The target is a RusA family crossover junction endodeoxyribonuclease from Pseudomonadota, a member of an enzyme family that cuts four-way DNA junctions. The sequence used may be a single domain of the protein.

Target sequence: MITFEIPGDPVAKARPRAAMVGGHARLYTPAKTEKYEARVAVFGQQAMAGCPAFTGPVALSVTALFSIPPSWPKKRQAAARAGTELHTKKPDLDNVIKAIKDGLNGIVWADDSQVAVLRECRKAYSDKPRVIVHVESALAQCEGQGELLGALLA

The site is the exposed face of a helix, together with neighbouring loops and the edge of a strand. The binder is a 69-residue miniprotein with three helices.

Starting binder: MSKAKMLALIAERLGQITEEFIREVEENGGASEELREEFMKKVLRWLKYAKIVMGFTAEEEEEAEAANQ

The two are predicted to dock like this:
Amino acid sequence: MITFEIPGDPVAKARPRAAMVGGHARLYTPAKTEKYEARVAVFGQQAMAGCPAFTGPVALSVTALFSIPPSWPKKRQAAARAGTELHTKKPDLDNVIKAIKDGLNGIVWADDSQVAVLRECRKAYSDKPRVIVHVESALAQCEGQGELLGALLA
Amino acid sequence: MSKAKMLALIAERLGQITEEFIREVEENGGASEELREEFMKKVLRWLKYAKIVMGFTAEEEEEAEAANQ
Repeated sequence: MITFEIPGDPVAKARPRAAMVGGHARLYTPAKTEKYEARVAVFGQQAMAGCPAFTGPVALSVTALFSIPPSWPKKRQAAARAGTELHTKKPDLDNVIKAIKDGLNGIVWADDSQVAVLRECRKAYSDKPRVIVHVESALAQCEGQGELLGALLA
Repeated sequence: MSKAKMLALIAERLGQITEEFIREVEENGGASEELREEFMKKVLRWLKYAKIVMGFTAEEEEEAEAANQ
């Protein structure tokens, strides 16, 4: 299993934008999204430490930690630090998870379809904005269950 | 992490992608159009990451180094 962090405010997967190039609309990915995707990939490559990607089903946990707005009252900032006020603004948690899944394709797994289990996923606040990623094999989850299933099918 | 470390990690991944491609070509007795397109897609993705990393500001690089401590 692996656990690692991606520093910086979480960034959601954004859909491509249109821009006029030579009098025609072209689709492009916003620079913020491209920078974040590169960051996810590089930190994922480091976390794998040269090990091969997971080949079976995996369980994924994602904790997205956003910057605490300095303009908030001190009581509200303290609640954010304590985790009693969770992040309820854009971007949506599922879009953050999608950005992480896409950035780790070909590094942690071959394709994010291998993510068969989502465990603990949340959006919250921290003085150190980052995304905490945990990945483990879902095969080992049920070694006893696999034996039971094999017995039932025999 | 430093810009140099990020580029080293990108180079490592490009090497892994190339080794995987060579292995698949040998196992299949050649490279199908699908295999070549998949390889090219992976290479172009990681070359794009190298270009993006080269453009990181000192602030962005410093944040990555702090996270590694």

Every structure and binding effect described here is predicted by computation, and none is measured.

The target helix presents charged residues at one end (Glu34, Lys35, Arg39), a nonpolar stretch in the middle (Ala38, Ala41, Val42, Phe43), and Gln45 and Gln46 at the other end. The binder's first helix lies over the target's Val42 and the two glutamines. Its second covers the alanines and reaches the target loop around Gly106, while its third runs past Lys35 toward Pro7. Each mutant is compared with the parent, meaning the best design at that point.

The combination of Leu9Val, Glu24Leu, Ala58Pro and Glu62Ala yields a binder predicted to hold the target more tightly. Only position 9, in the first helix, touches the target. Leucine there lies against the target's Gln45 and Gln46, and the shorter, branched valine keeps both and adds Val42. The binder's Glu63 and the backbone of its Glu60 also gain contacts, with target Gly8 and Arg39 respectively, although its Glu12 and Arg45 give up some hydrogen bonding. A closer fit is plausible, but no single mutation can be credited. This mutant becomes the parent.

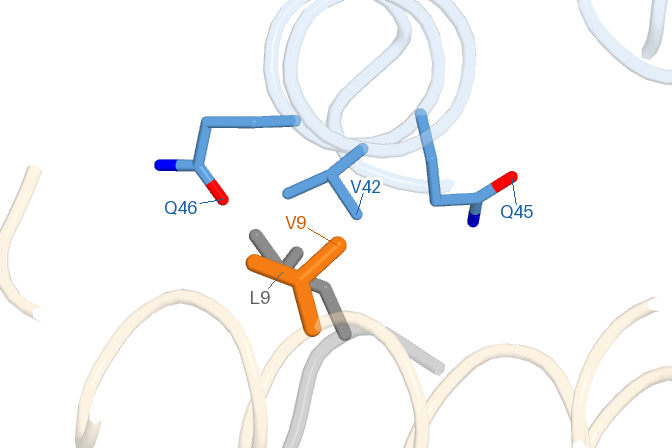
Leu9Val beside target Val42, Gln45 and Gln46, with the old side chain in gray, the new one in orange and target residues in blue. Only one of the repeated predictions is pictured each time, with dashes for its possible hydrogen bonds; the description keeps to bonds found in a majority of the models.

For the Glu63His and Ala67Leu mutant, predicted affinity falls relative to the parent. Glu63, in the third helix, forms a salt bridge with the target's Arg39, which a mostly neutral histidine cannot replace. Leu67, in the tail, gains contact with target Pro7, Lys128 and Arg130, apparently too little to compensate. The parent stays.

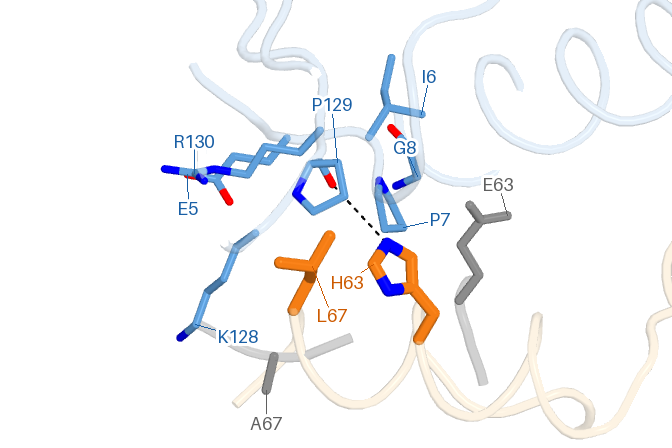
Ala67Leu and Glu63His near target Pro7, Gly8, Lys128, Pro129 and Arg130.

Arg13Met, Gln16Phe, Ile52Lys and Gln69Met together raise a flag for a predicted loss of affinity. In the first helix, Met13 still rests against the target's Gln45 but cannot donate arginine's hydrogen bond to the Gly106 backbone. Phe16 trades a hydrogen bond to target Gln45 for contact with Gly50. Lys52 keeps isoleucine's neighbours and adds a salt bridge to target Glu34, while position 69 stays clear of the target. The lost hydrogen bonds may outweigh the new charge pair, and the mutant is dropped.

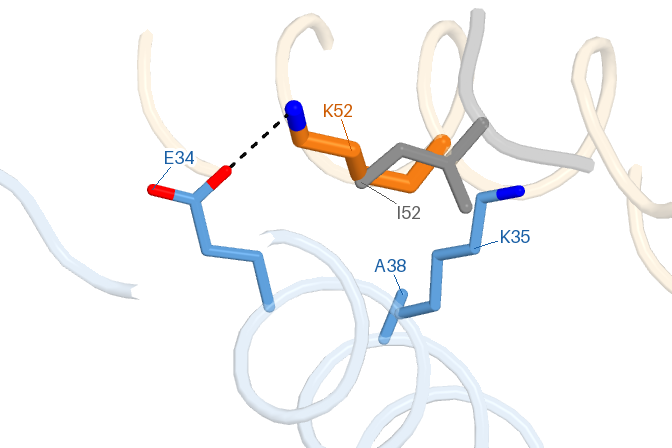
Ile52Lys beside target Glu34, Lys35 and Ala38.

Applied to the parent, Met1Trp, Lys5Tyr, Ile52Glu and Ala64Met yield a far looser binder in the prediction. Glu52, in the second helix, loses contact with the target's Ala38 and brings a negative charge close to Glu34, where repulsion is likely. At the N-terminus, methionine spans target Val42, Phe43 and Gln46, whereas tryptophan reaches only Phe43. Tyr5 remains marginal and Met64 finds no lasting partner. None of these is kept.

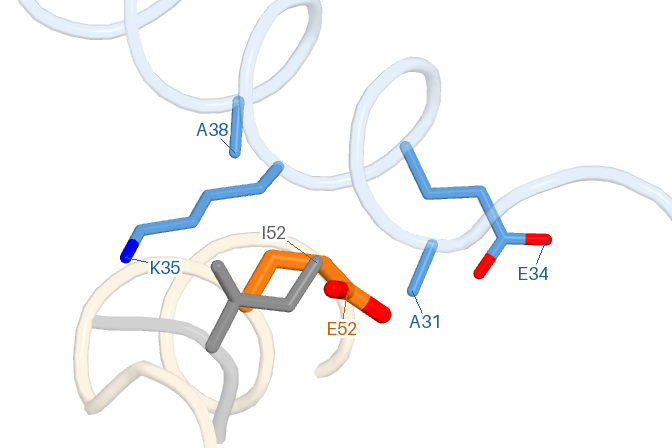
Ile52Glu near target Ala31, Glu34, Lys35 and Ala38.

For Met1Trp paired with Val9Ser, computed affinity falls sharply. This time tryptophan keeps all of methionine's partners. The small, polar serine, however, only grazes the target's Val42, Gln45 and Gln46, and the binder's Gln16 loses its hydrogen bond to Gln45. Poorer nonpolar packing at position 9 is a likely cause, though tryptophan may contribute. The parent is unchanged.

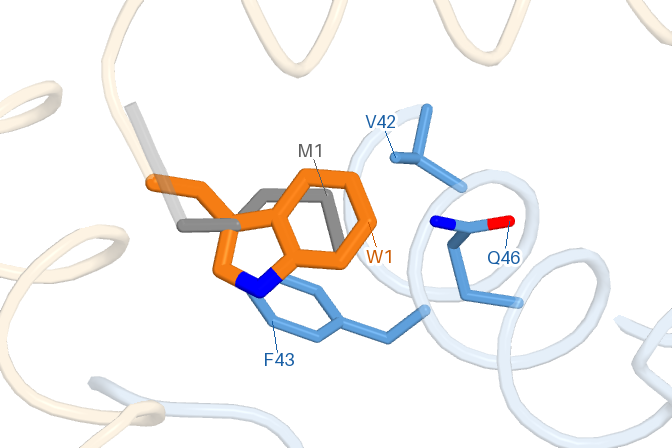
Met1Trp beside target Val42, Phe43 and Gln46.

The flag on Met1Leu with Ala66Val is a predicted affinity loss. Leucine retains the target's Phe43 and Gln46 but misses Val42, perhaps because it is shorter and less flexible than methionine. Position 66, late in the third helix, merely swaps a glancing contact with target Pro7 for one with Lys128. The pair is set aside.

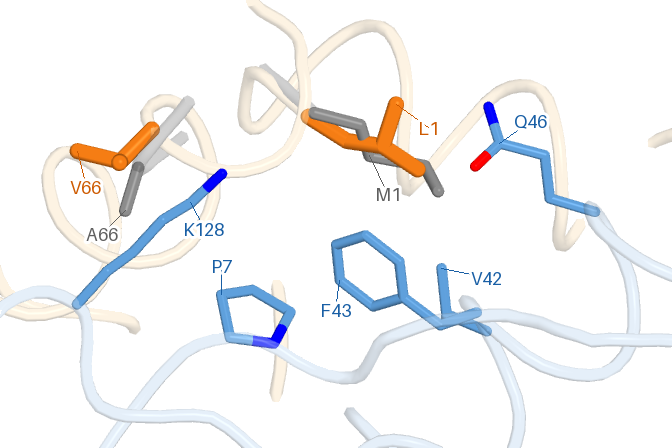
Met1Leu and Ala66Val with target Pro7, Val42, Phe43, Gln46 and Lys128.

Lys48Arg and Glu60Arg yield a binder expected to be looser than the parent. Glu60, in the third helix, pairs with the target's Lys35, and its backbone hydrogen-bonds to Arg39. Arginine loses both interactions, the binder settles in a different position, and its Glu63 also parts from Arg39. Reversing a charge beside this basic patch probably costs more than Arg48 earns from a new salt bridge to target Glu34. Neither mutation goes forward.

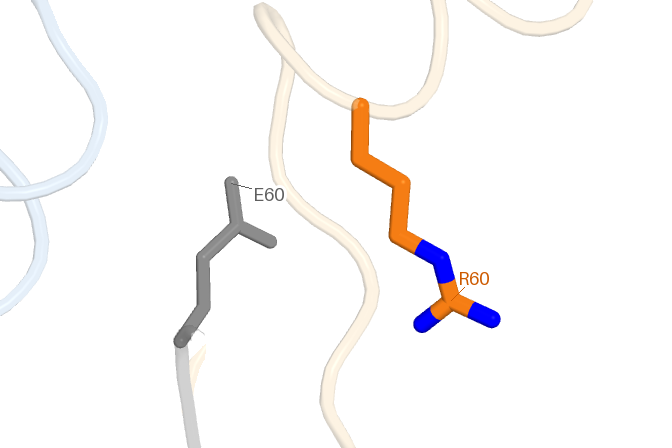
Glu60Arg, with the old binder overlaid on the new pose and no target residue near enough to be drawn.

For the Val9His and Tyr49Leu mutant, predicted affinity drops steeply. No reliable placement on the target emerges, so the new contacts cannot be read. In the parent, Val9 sits against the target's Val42 and Tyr49 covers Ala38 and Ala41. A polar ring at the first position and the loss of a broad aromatic face at the second could each disturb this central packing. The parent stands.

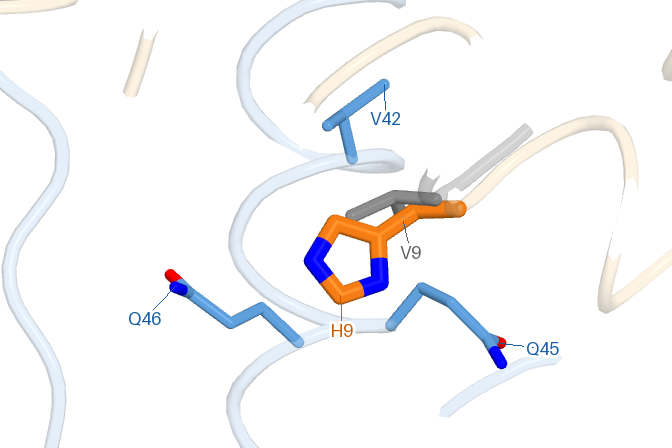
Val9His with target Val42, Gln45 and Gln46.

Met6Leu, Phe56Asp, Ala64Leu and Gln69Trp are flagged for a large predicted loss. The mutant nevertheless makes new contacts: Leu6 adds the target's Phe43 to Val42, Leu64 presses against Pro7, Arg39 and Phe43, and the terminal Trp69 spreads over Glu5, Pro7, Phe43 and Lys128. Against that, Asp56, in the loop after the second helix, gives up phenylalanine's contact with target Lys35. The binder's Met1 also leaves Val42, and its Glu60 loses the bond to Arg39. Added bulk at the edge may unsettle existing contacts, and the set is discarded.

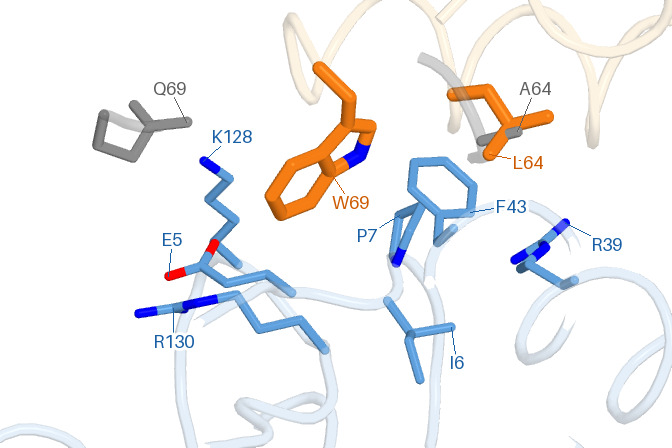
Gln69Trp and Ala64Leu near target Glu5, Pro7, Arg39, Phe43 and Lys128, with the old binder overlaid on the new pose.

Lys5Thr, Arg13Tyr, Ile52Val and Glu60Arg yield a much weaker predicted binder. The complex is too uncertain to assign contacts. The mutations remove the arginine that bonds to the target's Gly106, shorten the side chain over Ala38, and again reverse the charge facing Lys35. Several anchors are probably weakened at once, and the parent is retained.

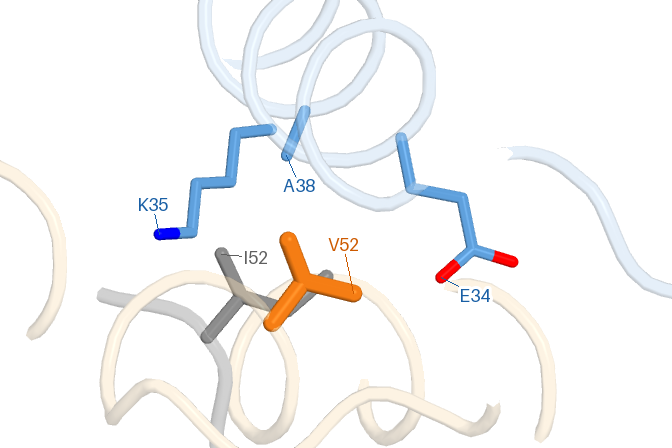
Ile52Val with target Glu34, Lys35 and Ala38.

For the Phe39Tyr and Phe56Met mutant, predicted affinity rises. The binder's position 39, in the second helix, has no lasting target contact with either ring. Met56 leaves the target's Lys35 and only brushes Arg39, while the binder's Lys48 now forms a salt bridge with Glu34. A more flexible loop residue might let the second helix settle better, but the direct contacts do not explain the gain. Both mutations enter the new parent.

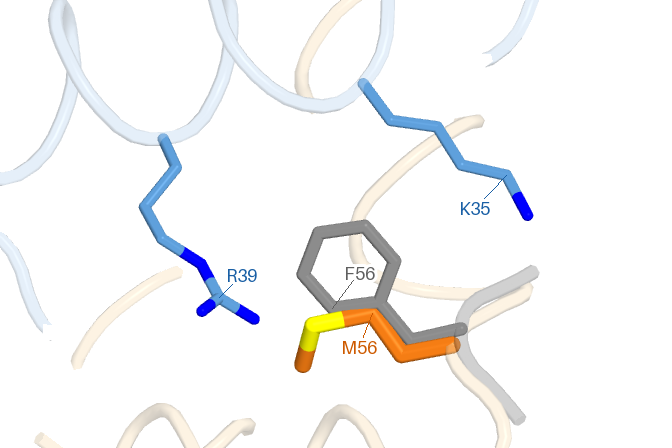
Phe56Met near target Lys35 and Arg39.

The flag on Lys5Asn, Trp46Phe, Glu63Gln and Ala64Tyr is a large computed loss of affinity. The binder's Trp46, in the second helix, spans the target's Ala41, Gln45 and Ile107, and the smaller phenylalanine reaches only Ile107. Gln63 reduces the salt bridge with target Arg39 to a neutral hydrogen bond. Tyr64 gains contact with Arg39 and Phe43, and Asn5 touches nothing consistently. The smaller ring and the missing charge are both plausible causes. The mutant is not kept.

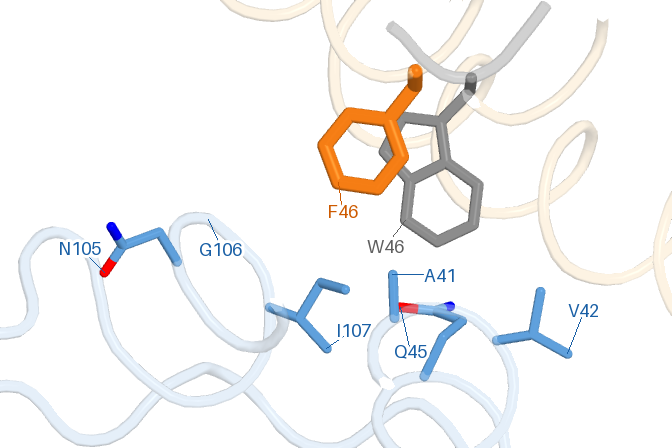
Trp46Phe among target Ala41, Val42, Gln45, Gly106 and Ile107.

Lys48Arg with Ala67Ser yields a binder predicted to be about equivalent to the parent. Arginine preserves the salt bridge to the target's Glu34, and serine lies against Pro7 as alanine does in this parent. Charge is conserved at one position and small size at the other, which fits the result. The parent stays.

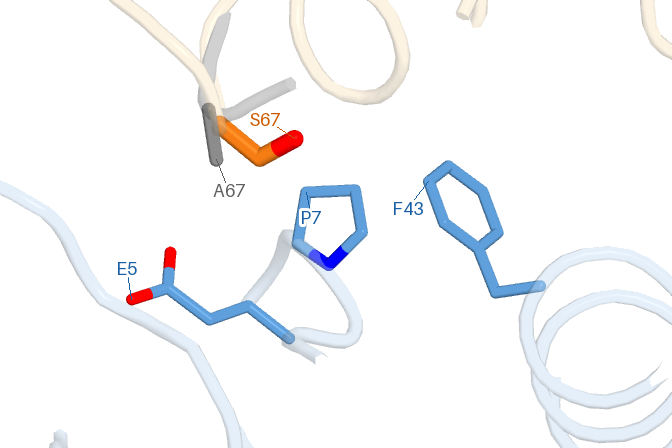
Ala67Ser near target Glu5, Pro7 and Phe43.

For Ile10Phe with Arg13Lys, modelled affinity falls a long way. Both first-helix positions keep their partners: Phe10 touches the target's Val42, and Lys13 still meets Gln45 and the Gly106 backbone. The losses appear in the second helix, where Arg45 gives up its bond to target Gly103, Trp46 leaves Gln45, and Ile52 leaves Ala38. The bulkier ring may wedge the surfaces apart, although its effect cannot be separated from lysine's. Both are dropped.

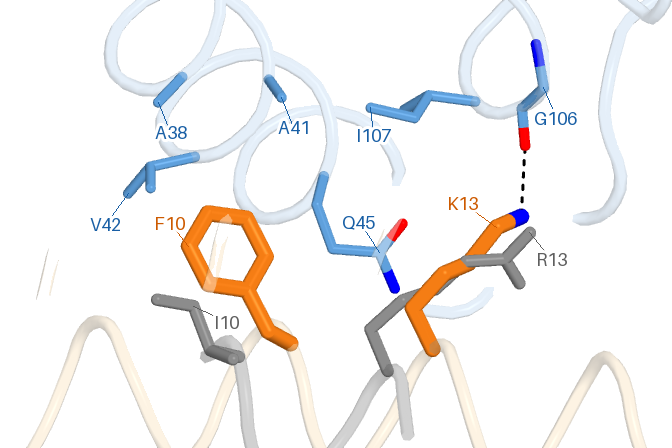
Arg13Lys and Ile10Phe with target Ala38, Ala41, Val42, Gln45, Gly106 and Ile107.

Met1Tyr and Glu60Trp draw a flag for a large predicted loss. Tyrosine misses the target's Val42, and tryptophan lies against Lys35 without a charge to pair with it. The binder moves on the target, and its Glu63 loses the salt bridge to Arg39. As with Glu60Arg, removing this acid appears to loosen the third helix's hold. The parent is unchanged.

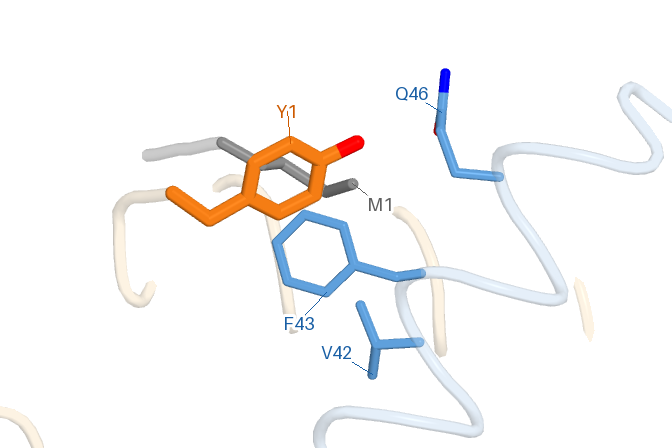
Met1Tyr beside target Val42, Phe43 and Gln46.

Lys48Arg with Ala67Gly yields predicted binding on a par with the parent's. Here arginine makes no persistent bridge to the target's Glu34, and glycine only skims Pro7. Since both contacts fade at little cost, neither seems essential. The pair is not adopted.

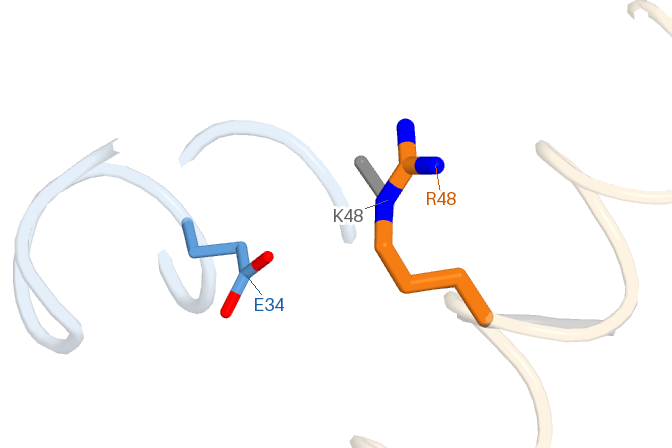
Lys48Arg near target Glu34.

For the Ala67Gly and Asn68Glu mutant, computed affinity stays roughly level. Glycine again weakens contact with the target's Pro7, and Glu68 loses asparagine's faint contact with target Glu5. The binder's tail appears to contribute little, and the parent remains.

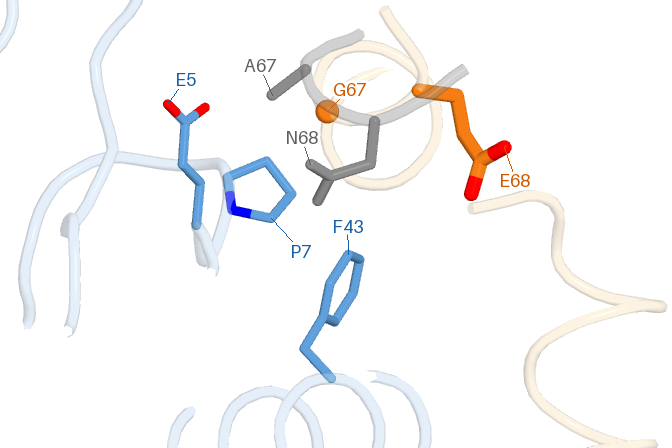
Asn68Glu and Ala67Gly near target Glu5, Pro7 and Phe43.

The flag on Lys5Glu, Val9Leu, Tyr39Phe and Ala64Ile is little or no predicted change in affinity. Leu9 reaches the same target residues as valine, and Ile64 rests against the target's Arg39 and Phe43. The binder's positions 5 and 39 make no lasting contact. Its Glu12 regains a hydrogen bond to target Gln45, while its Glu60 loses the one to Arg39. Two earlier mutations are reversed here without evident cost, which suggests that neither Val9 nor Tyr39 is indispensable, though the accompanying changes could mask an effect. The parent is kept.

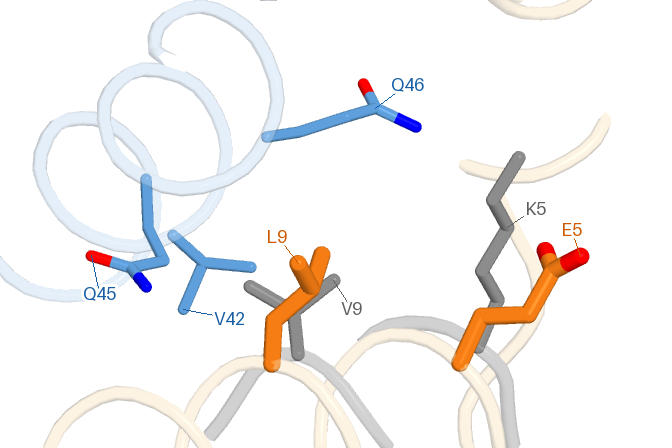
Val9Leu and Lys5Glu near target Val42, Gln45 and Gln46.

The best design overall is the Phe39Tyr and Phe56Met mutant, which also carries Leu9Val, Glu24Leu, Ala58Pro and Glu62Ala. It is predicted to bind far better than the starting design, with a confidently modelled interface.

Final binder: MSKAKMLAVIAERLGQITEEFIRLVEENGGASEELREEYMKKVLRWLKYAKIVMGMTPEEEAEAEAANQ

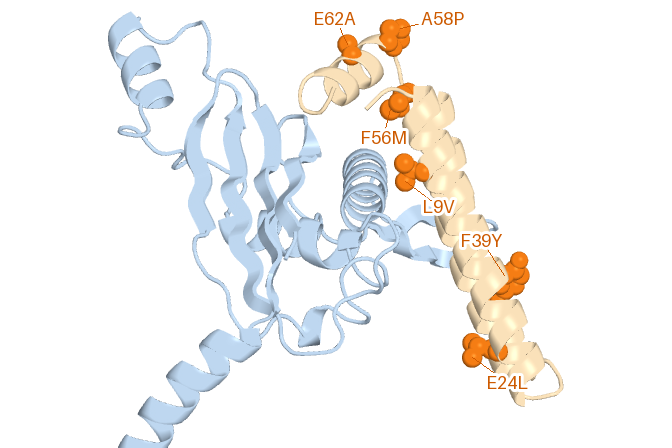
The final complex, with the target in pale blue, the binder in pale orange and side chains that differ from the start as orange spheres.

Because every mutant combines mutations, the preferences at individual positions are inferences. Around the target's Val42, the predictions favor moderately sized nonpolar side chains: methionine at binder positions 1 and 6, valine or leucine at 9, and isoleucine at 10. Over the target's Ala38, Ala41 and Ile107, they favor keeping the broad rings of Trp46 and Tyr49, with Ile52 alongside.

The favored polar anchors are the binder's Arg13 and Arg45, which bond to the target backbone at Gly106 and at Gly103 and Asn105, and its Gln16, which bonds to target Gln45. Acids at binder positions 60 and 63 complement the target's Lys35 and Arg39. Position 48, facing target Glu34, accepts lysine or arginine, and the tail tolerates small residues at 67.

The predictions argue against aromatic bulk at binder positions 1 and 10, polar residues at 9, an acid at 52 beside the target's Glu34, and loss of the negative charge at 60 or 63. Extra contacts at the rim do not appear to make up for disturbing the central packing or these anchors.